# Computed Minibinder Designs Against an ESAT-6-like Protein

The surface covered by the binder is a largely helical face of an ESAT-6-like protein from Mycobacterium. It combines a greasy strip of leucines and alanines, a cluster of tryptophans, and a scattering of acidic side chains. The binder is a small protein that lays two helices, joined by a short loop, across this face.

Target sequence: MAYELAMKLEAMATAAHVLTNQADELKDELDSIARQWRELSSTWTGVAASAYQPPWQEWYSGAATAAAILEEHSQLLMRSVDLMLDHENTAAKAFEALYRKGPAV

Starting design: DEEDEEDLEDLEELQEMLQEQGEFSKEAVKTLKNGPPTVEQMKQILKKLKKQKKLVKKQIEKVQRRAERRDRDRDRDRDRD

In the starting model, helix 1 of the binder placed Leu18 among target residues Trp37, Pro55, Trp56 and Trp59, and Leu32 against Ala66, Ile69 and Leu70. Helix 2 set Met42, Leu46 and Leu49 along the strip containing target Leu19, Leu26 and Leu70, while binder lysines 50 and 53 paired with target Glu25 and Glu29. All structures and outcomes below are computed by a prediction model, and none has been confirmed by experiment.

Each design was compared with the reference, meaning the best design up to that point.

## 1. E12I

The swap E12I, on helix 1 of the binder, was predicted to be harmless, and the reference stayed as it was. Glu12 had made only slight contact with target Tyr52, and Ile12 did the same. With so little contact before or after, trading a charge for a greasy side chain probably had little to act on.

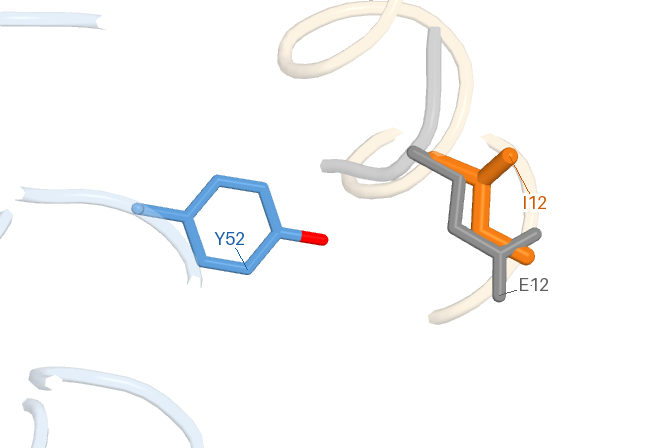
Close-up of E12I with target residue Tyr52; the old side chain is gray, the new one orange and the target's residues blue. In every panel, a dashed line is a polar contact in that particular model; a bond that most other predictions lack is treated as absent in the text.

## 2. V63A

For V63A, near the end of helix 2, the predicted effect was positive, and the design became the new reference. Both Val63 and the smaller Ala63 rested against target Leu40. The contacts therefore do not explain the gain, though a smaller side chain may fit more easily there.

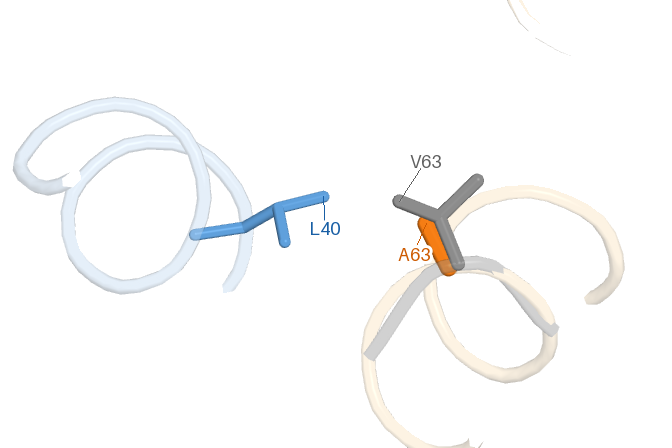
Close-up of V63A with target residue Leu40.

## 3. L18A and K53G

This design joined L18A on helix 1 with K53G on helix 2. It came out behind in the prediction, and the reference was kept. Leu18 had touched target Trp37, Pro55, Trp56 and Trp59; Ala18 kept only Trp56. Lys53 had contacted Leu26, Glu29 and Ile33, with a salt bridge to Glu29, whereas Gly53 made only faint contacts. Lost side-chain bulk is a likely cause, but the two swaps cannot be separated.

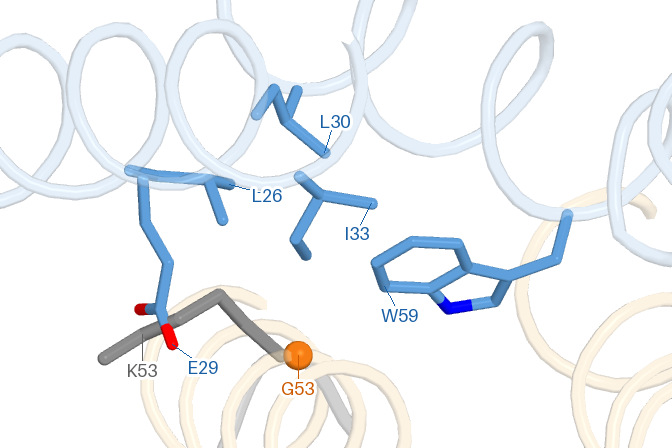
Close-up of K53G with target residues Leu26, Glu29, Leu30, Ile33 and Trp59.

## 4. I45Y and I60V

Two helix 2 swaps, I45Y and I60V, were together predicted to weaken binding, so the reference did not change. Tyr45 gained a fuller contact with target Leu70, which Ile45 had only grazed. Ile60 had sat firmly against Gln36 and Trp37, while Val60 touched them only lightly, along with Ile33 and Leu40. The shorter valine may have filled this spot less well, but the pairing leaves that open.

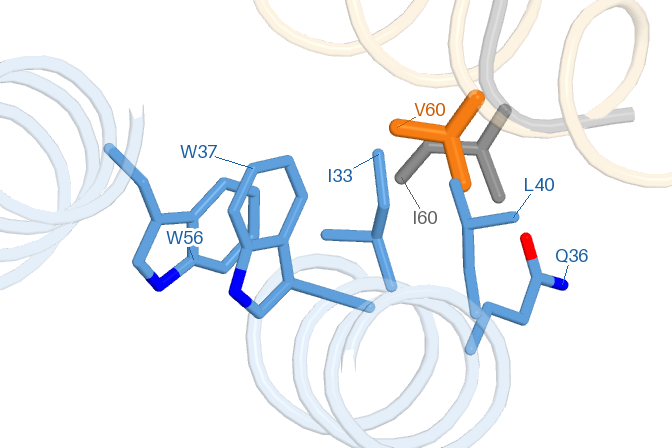
Close-up of I60V with target residues Ile33, Gln36, Trp37, Leu40 and Trp56.

## 5. Q15W and M42Q

Q15W on helix 1 and M42Q at the start of helix 2 were expected to hurt badly as a pair, and the reference stood. Trp15 kept the side-chain hydrogen bond to the backbone of target Ala51 and added contacts with Tyr52 and Pro55. Gln42 still met Leu19 and Leu70, as Met42 had, but a backbone hydrogen bond from binder Leu32 to target His73 disappeared. A polar side chain facing leucines is a plausible weakness, though neither swap was tested alone here.

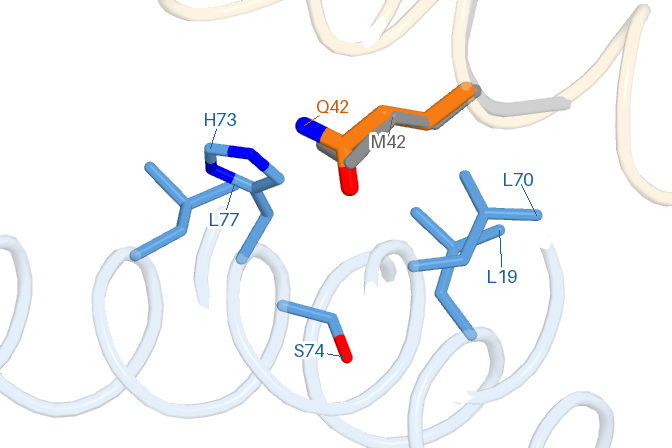
Close-up of M42Q with target residues Leu19, Leu70, His73, Ser74 and Leu77.

## 6. L46Q

L46Q, in the middle of the helix 2 contact face, was predicted to be strongly harmful and was not carried forward. Leu46 had been in contact with target Gln22, Ala23, Leu26 and Leu70. Gln46 kept Leu70, met Leu19 and formed a side-chain hydrogen bond to the backbone of Leu19, but lost the other three. The new hydrogen bond probably did not repay the cost of placing a polar group in a greasy setting.

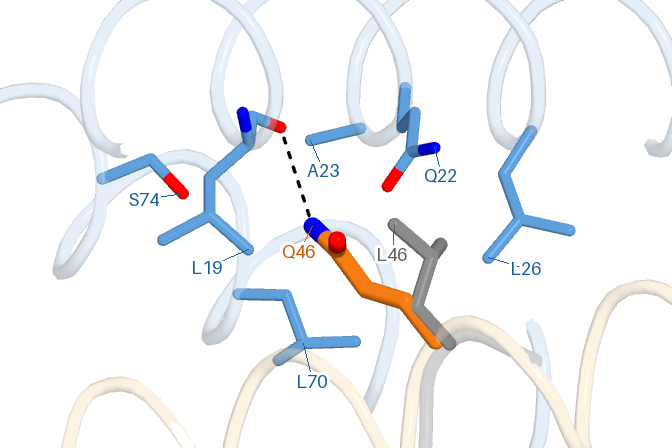
Close-up of L46Q with target residues Leu19, Gln22, Ala23, Leu26, Leu70 and Ser74.

## 7. M42G

With M42G, at the start of helix 2, the predicted effect was negative and large; the reference remained in place. Met42 had pressed against target Leu19 and Leu70, and Gly42 left only traces of both contacts. The backbone hydrogen bond from binder Leu32 to target His73 was also lost. Glycine has no side chain to cover the two leucines, which likely accounts for much of the drop.

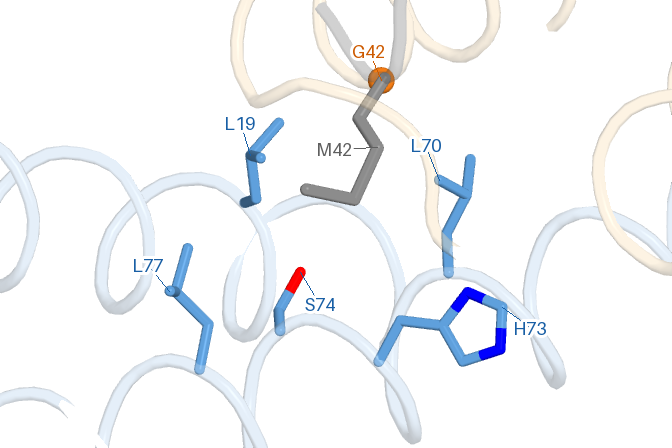
Close-up of M42G with target residues Leu19, Leu70, His73, Ser74 and Leu77.

## 8. L49M and A63V

The helix 2 swaps L49M and A63V, the second restoring the starting residue, came out far behind in the prediction. The reference was unchanged. Met49 kept target Leu26 and Ala63 and added Ala66 and Ala67, while Val63 still met Leu40. Elsewhere, binder Val29 lost Gly62, Leu32 lost Ala66, and Gln52 lost its hydrogen bond to Trp59. The longer methionine may have disturbed its surroundings, but the swaps were not separated.

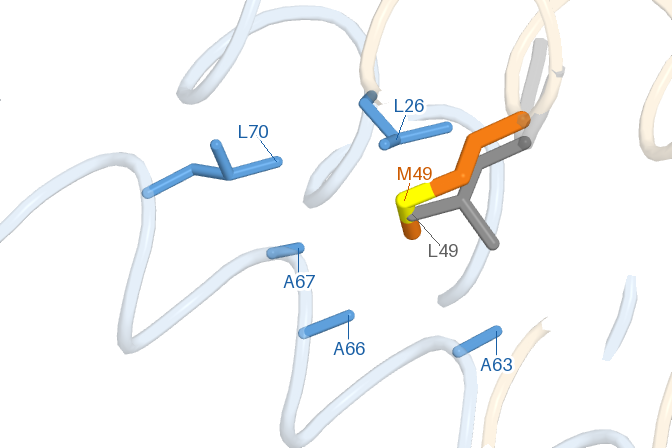
Close-up of L49M with target residues Leu26, Ala63, Ala66, Ala67 and Leu70.

## 9. L11R and Q21N

L11R and Q21N, both on helix 1, were together predicted to strengthen binding, and both entered the reference. Leu11 had touched target Tyr52 and hydrogen-bonded to it through its own backbone. Arg11 lost that bond but reached Trp44, Ala48 and Tyr52. Asn21 kept the contact Gln21 had made with Trp59. The long arginine probably helped by covering more of the aromatic surface, though Q21N may share the credit.

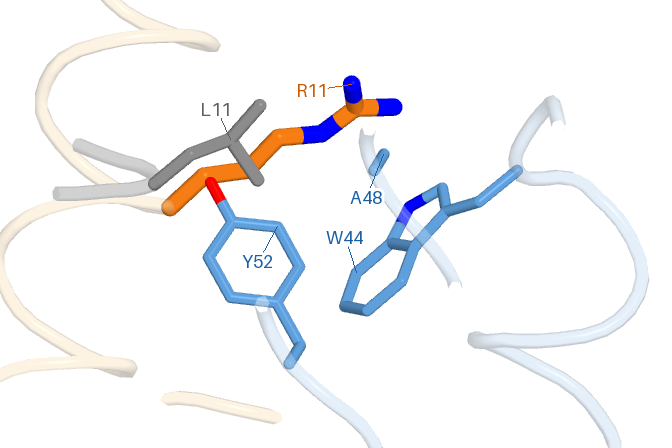
Close-up of L11R with target residues Trp44, Ala48 and Tyr52.

## 10. K50R

The helix 2 swap K50R was predicted to make no real difference, and the reference kept its lysine. Lys50 had contacted target Gln22 and formed salt bridges with Glu25 and Glu29. Arg50 lost both salt bridges and only brushed Gln22, Glu25 and Leu26. The positive charge was preserved, but the contacts do not explain why losing these pairings cost so little.

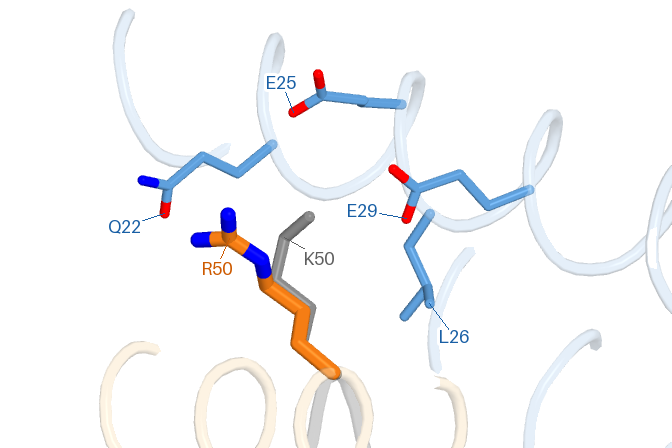
Close-up of K50R with target residues Gln22, Glu25, Leu26 and Glu29.

## 11. E12R and L32W

On helix 1, E12R and L32W were tried together and were expected to hurt by a large margin, leaving the reference as it was. Arg12, like Glu12, made only slight contact with target Tyr52. Trp32 still met Ala66, Ile69 and Leu70, as Leu32 had. Nearby, however, binder Val29 lost Gly62, Lys33 lost Ile69 and Leu46 lost Leu26. The bulk of tryptophan may have crowded its neighbors.

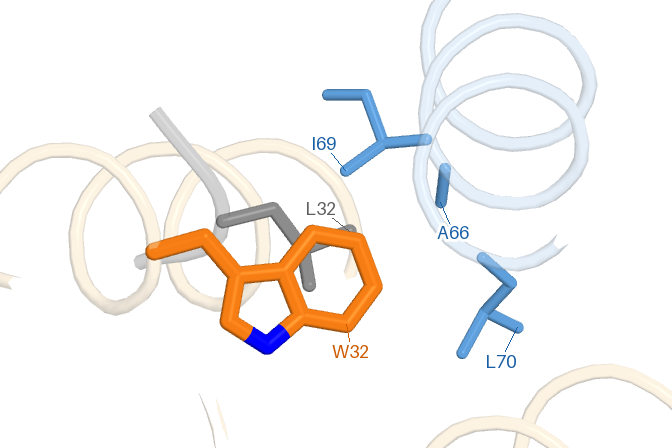
Close-up of L32W with target residues Ala66, Ile69 and Leu70.

## 12. Q15G and K53A

Q15G on helix 1 and K53A on helix 2 came out ahead in the prediction as a pair, and both joined the reference. Gln15 had contacted target Tyr52 and used its side chain to hydrogen-bond to the backbone of Ala51; Gly15 merely grazed Tyr52 and Pro55. Lys53 gave up Leu26, Ile33 and its contact and salt bridge with Glu29, while Ala53 rested on Trp59. The small, uncharged alanine may suit that ring, but the contacts do not fully explain the gain.

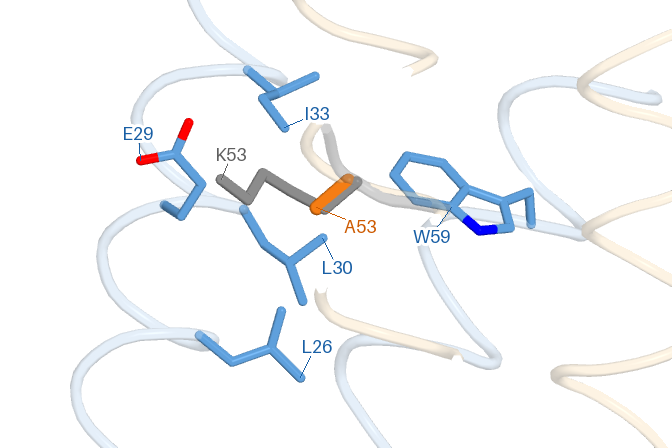
Close-up of K53A with target residues Leu26, Glu29, Leu30, Ile33 and Trp59.

## 13. D1S and K43F

D1S, in the loose start of the chain, and K43F, early in helix 2, were together predicted to be harmless, and neither was adopted. Residue 1 had no steady contact with the target in either form. Lys43 had only grazed target Leu19, whereas Phe43 met Ala15, Val18 and Leu19. The greasy ring matched these neighbors, yet the added contact brought no predicted benefit.

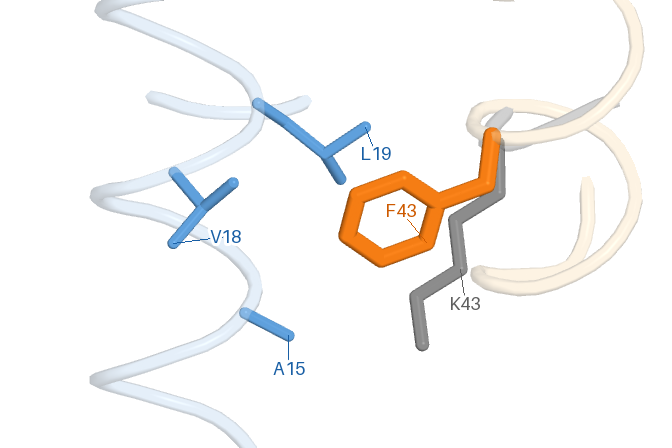
Close-up of K43F with target residues Ala15, Val18 and Leu19.

## 14. A67Q

For A67Q, toward the end of helix 2, the predicted effect was close to nil, and the reference was retained. Ala67 had made no steady contact with the target, while Gln67 reached Thr43. One extra contact at the margin probably added too little to matter.

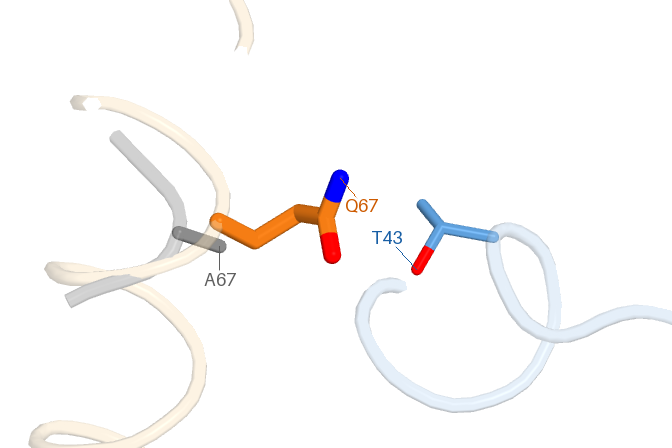
Close-up of A67Q with target residue Thr43.

## 15. E61R

E61R, on helix 2, was predicted to be neither helpful nor harmful, so Glu61 stayed in the reference. Glu61 had formed a hydrogen bond with target Gln36; Arg61 only skimmed that residue. Binder Ser25 also lost its contact with Ala63. The hydrogen bond to Gln36 probably contributed little to the prediction.

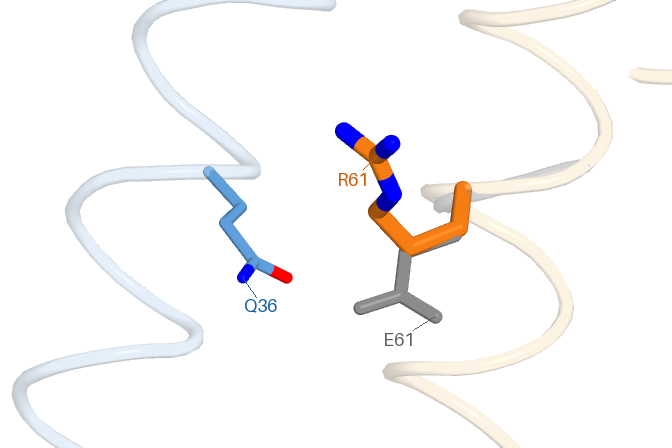
Close-up of E61R with target residue Gln36.

## 16. N21Q and A53K

N21Q on helix 1 and A53K on helix 2 returned two positions to their starting residues. Together they were predicted to weaken binding, and the reference held. Gln21 kept target Trp59. Lys53 regained Leu26, Ile33 and Glu29, including the salt bridge, but lost Trp59. Meanwhile, binder Lys57 lost its own salt bridge with Glu29 and its contact with Gln36. One charge pairing may simply have replaced another.

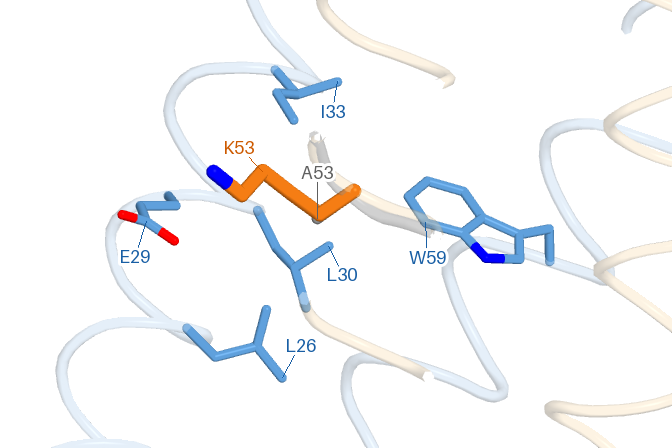
Close-up of A53K with target residues Leu26, Glu29, Leu30, Ile33 and Trp59.

## 17. L32Y and A63E

L32Y on helix 1 and A63E on helix 2 were jointly predicted to be very harmful, and the reference was not altered. Tyr32 met the same target residues as Leu32: Ala66, Ile69 and Leu70. Glu63 still met Leu40. Binder Ser25 lost a side-chain hydrogen bond to the backbone of Trp59, and Lys33 lost Ile69. Added polarity beside greasy residues is a possible cause at both positions, but their shares are unknown.

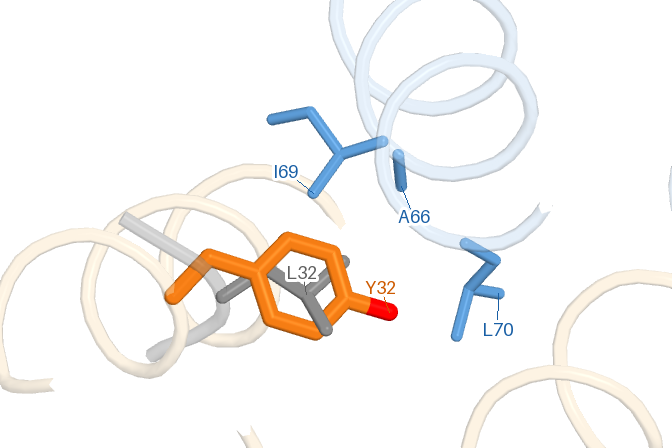
Close-up of L32Y with target residues Ala66, Ile69 and Leu70.

## 18. K43F

K43F, on its own this time, was again predicted to leave binding about level, and Lys43 remained in the reference. Phe43 contacted target Ala15, Val18 and Leu19, where Lys43 had only skimmed Leu19. Binder Ser25 lost Ala63. Extra greasy contact at this edge of the interface apparently carried little weight.

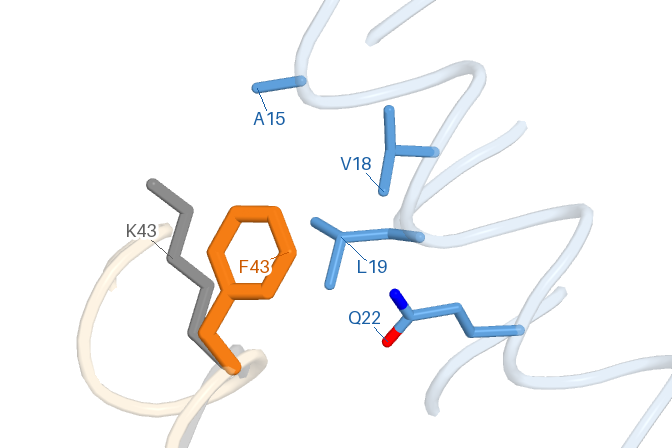
Close-up of K43F with target residues Ala15, Val18, Leu19 and Gln22.

## The best design and what the target wants

The best design overall was the one that added Q15G and K53A. It also carried L11R, Q21N and V63A, and was predicted to bind far better than the starting design.

Final design: DEEDEEDLEDREELGEMLQENGEFSKEAVKTLKNGPPTVEQMKQILKKLKKQAKLVKKQIEKAQRRAERRDRDRDRDRDRD

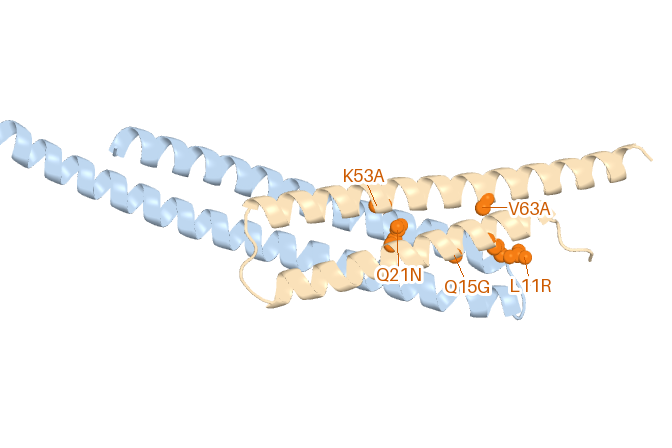
The whole final complex, with the target in pale blue, the binder in pale orange and the side chains that differ from the start as orange spheres.

The predictions favor a greasy core on helix 2. Met42 and Leu46 have the clearest support: M42G and L46Q each did great harm alone. These positions want sizable, nonpolar side chains against target Leu19 and Leu70, and a new hydrogen bond did not rescue glutamine at 46. Leu49, Ile60 and, on helix 1, Leu18 and Leu32 also look worth keeping, but their replacements were tested only in pairs. At 32, neither tryptophan nor tyrosine did well in such pairs, even though the direct contacts survived.

Beside target Leu40, position 63 favors small, uncharged alanine over valine; glutamate appeared only in a poor pair. Arginine at 11 is a promising match for target Trp44 and Tyr52, and alanine at 53 for Trp59, though each arrived with another swap. Glycine at 53 appeared only in a losing pair, so small size alone is no guarantee.

Salt bridges with target Glu25 and Glu29 seem secondary, since the pairings of Lys50 could be lost without predicted cost. Positions 12, 43, 61 and 67 tolerated single swaps, making them poor places to seek large gains. Above all, the predictions advise against opening gaps or placing polar groups in the leucine-lined core, and against judging a swap by its number of contacts alone.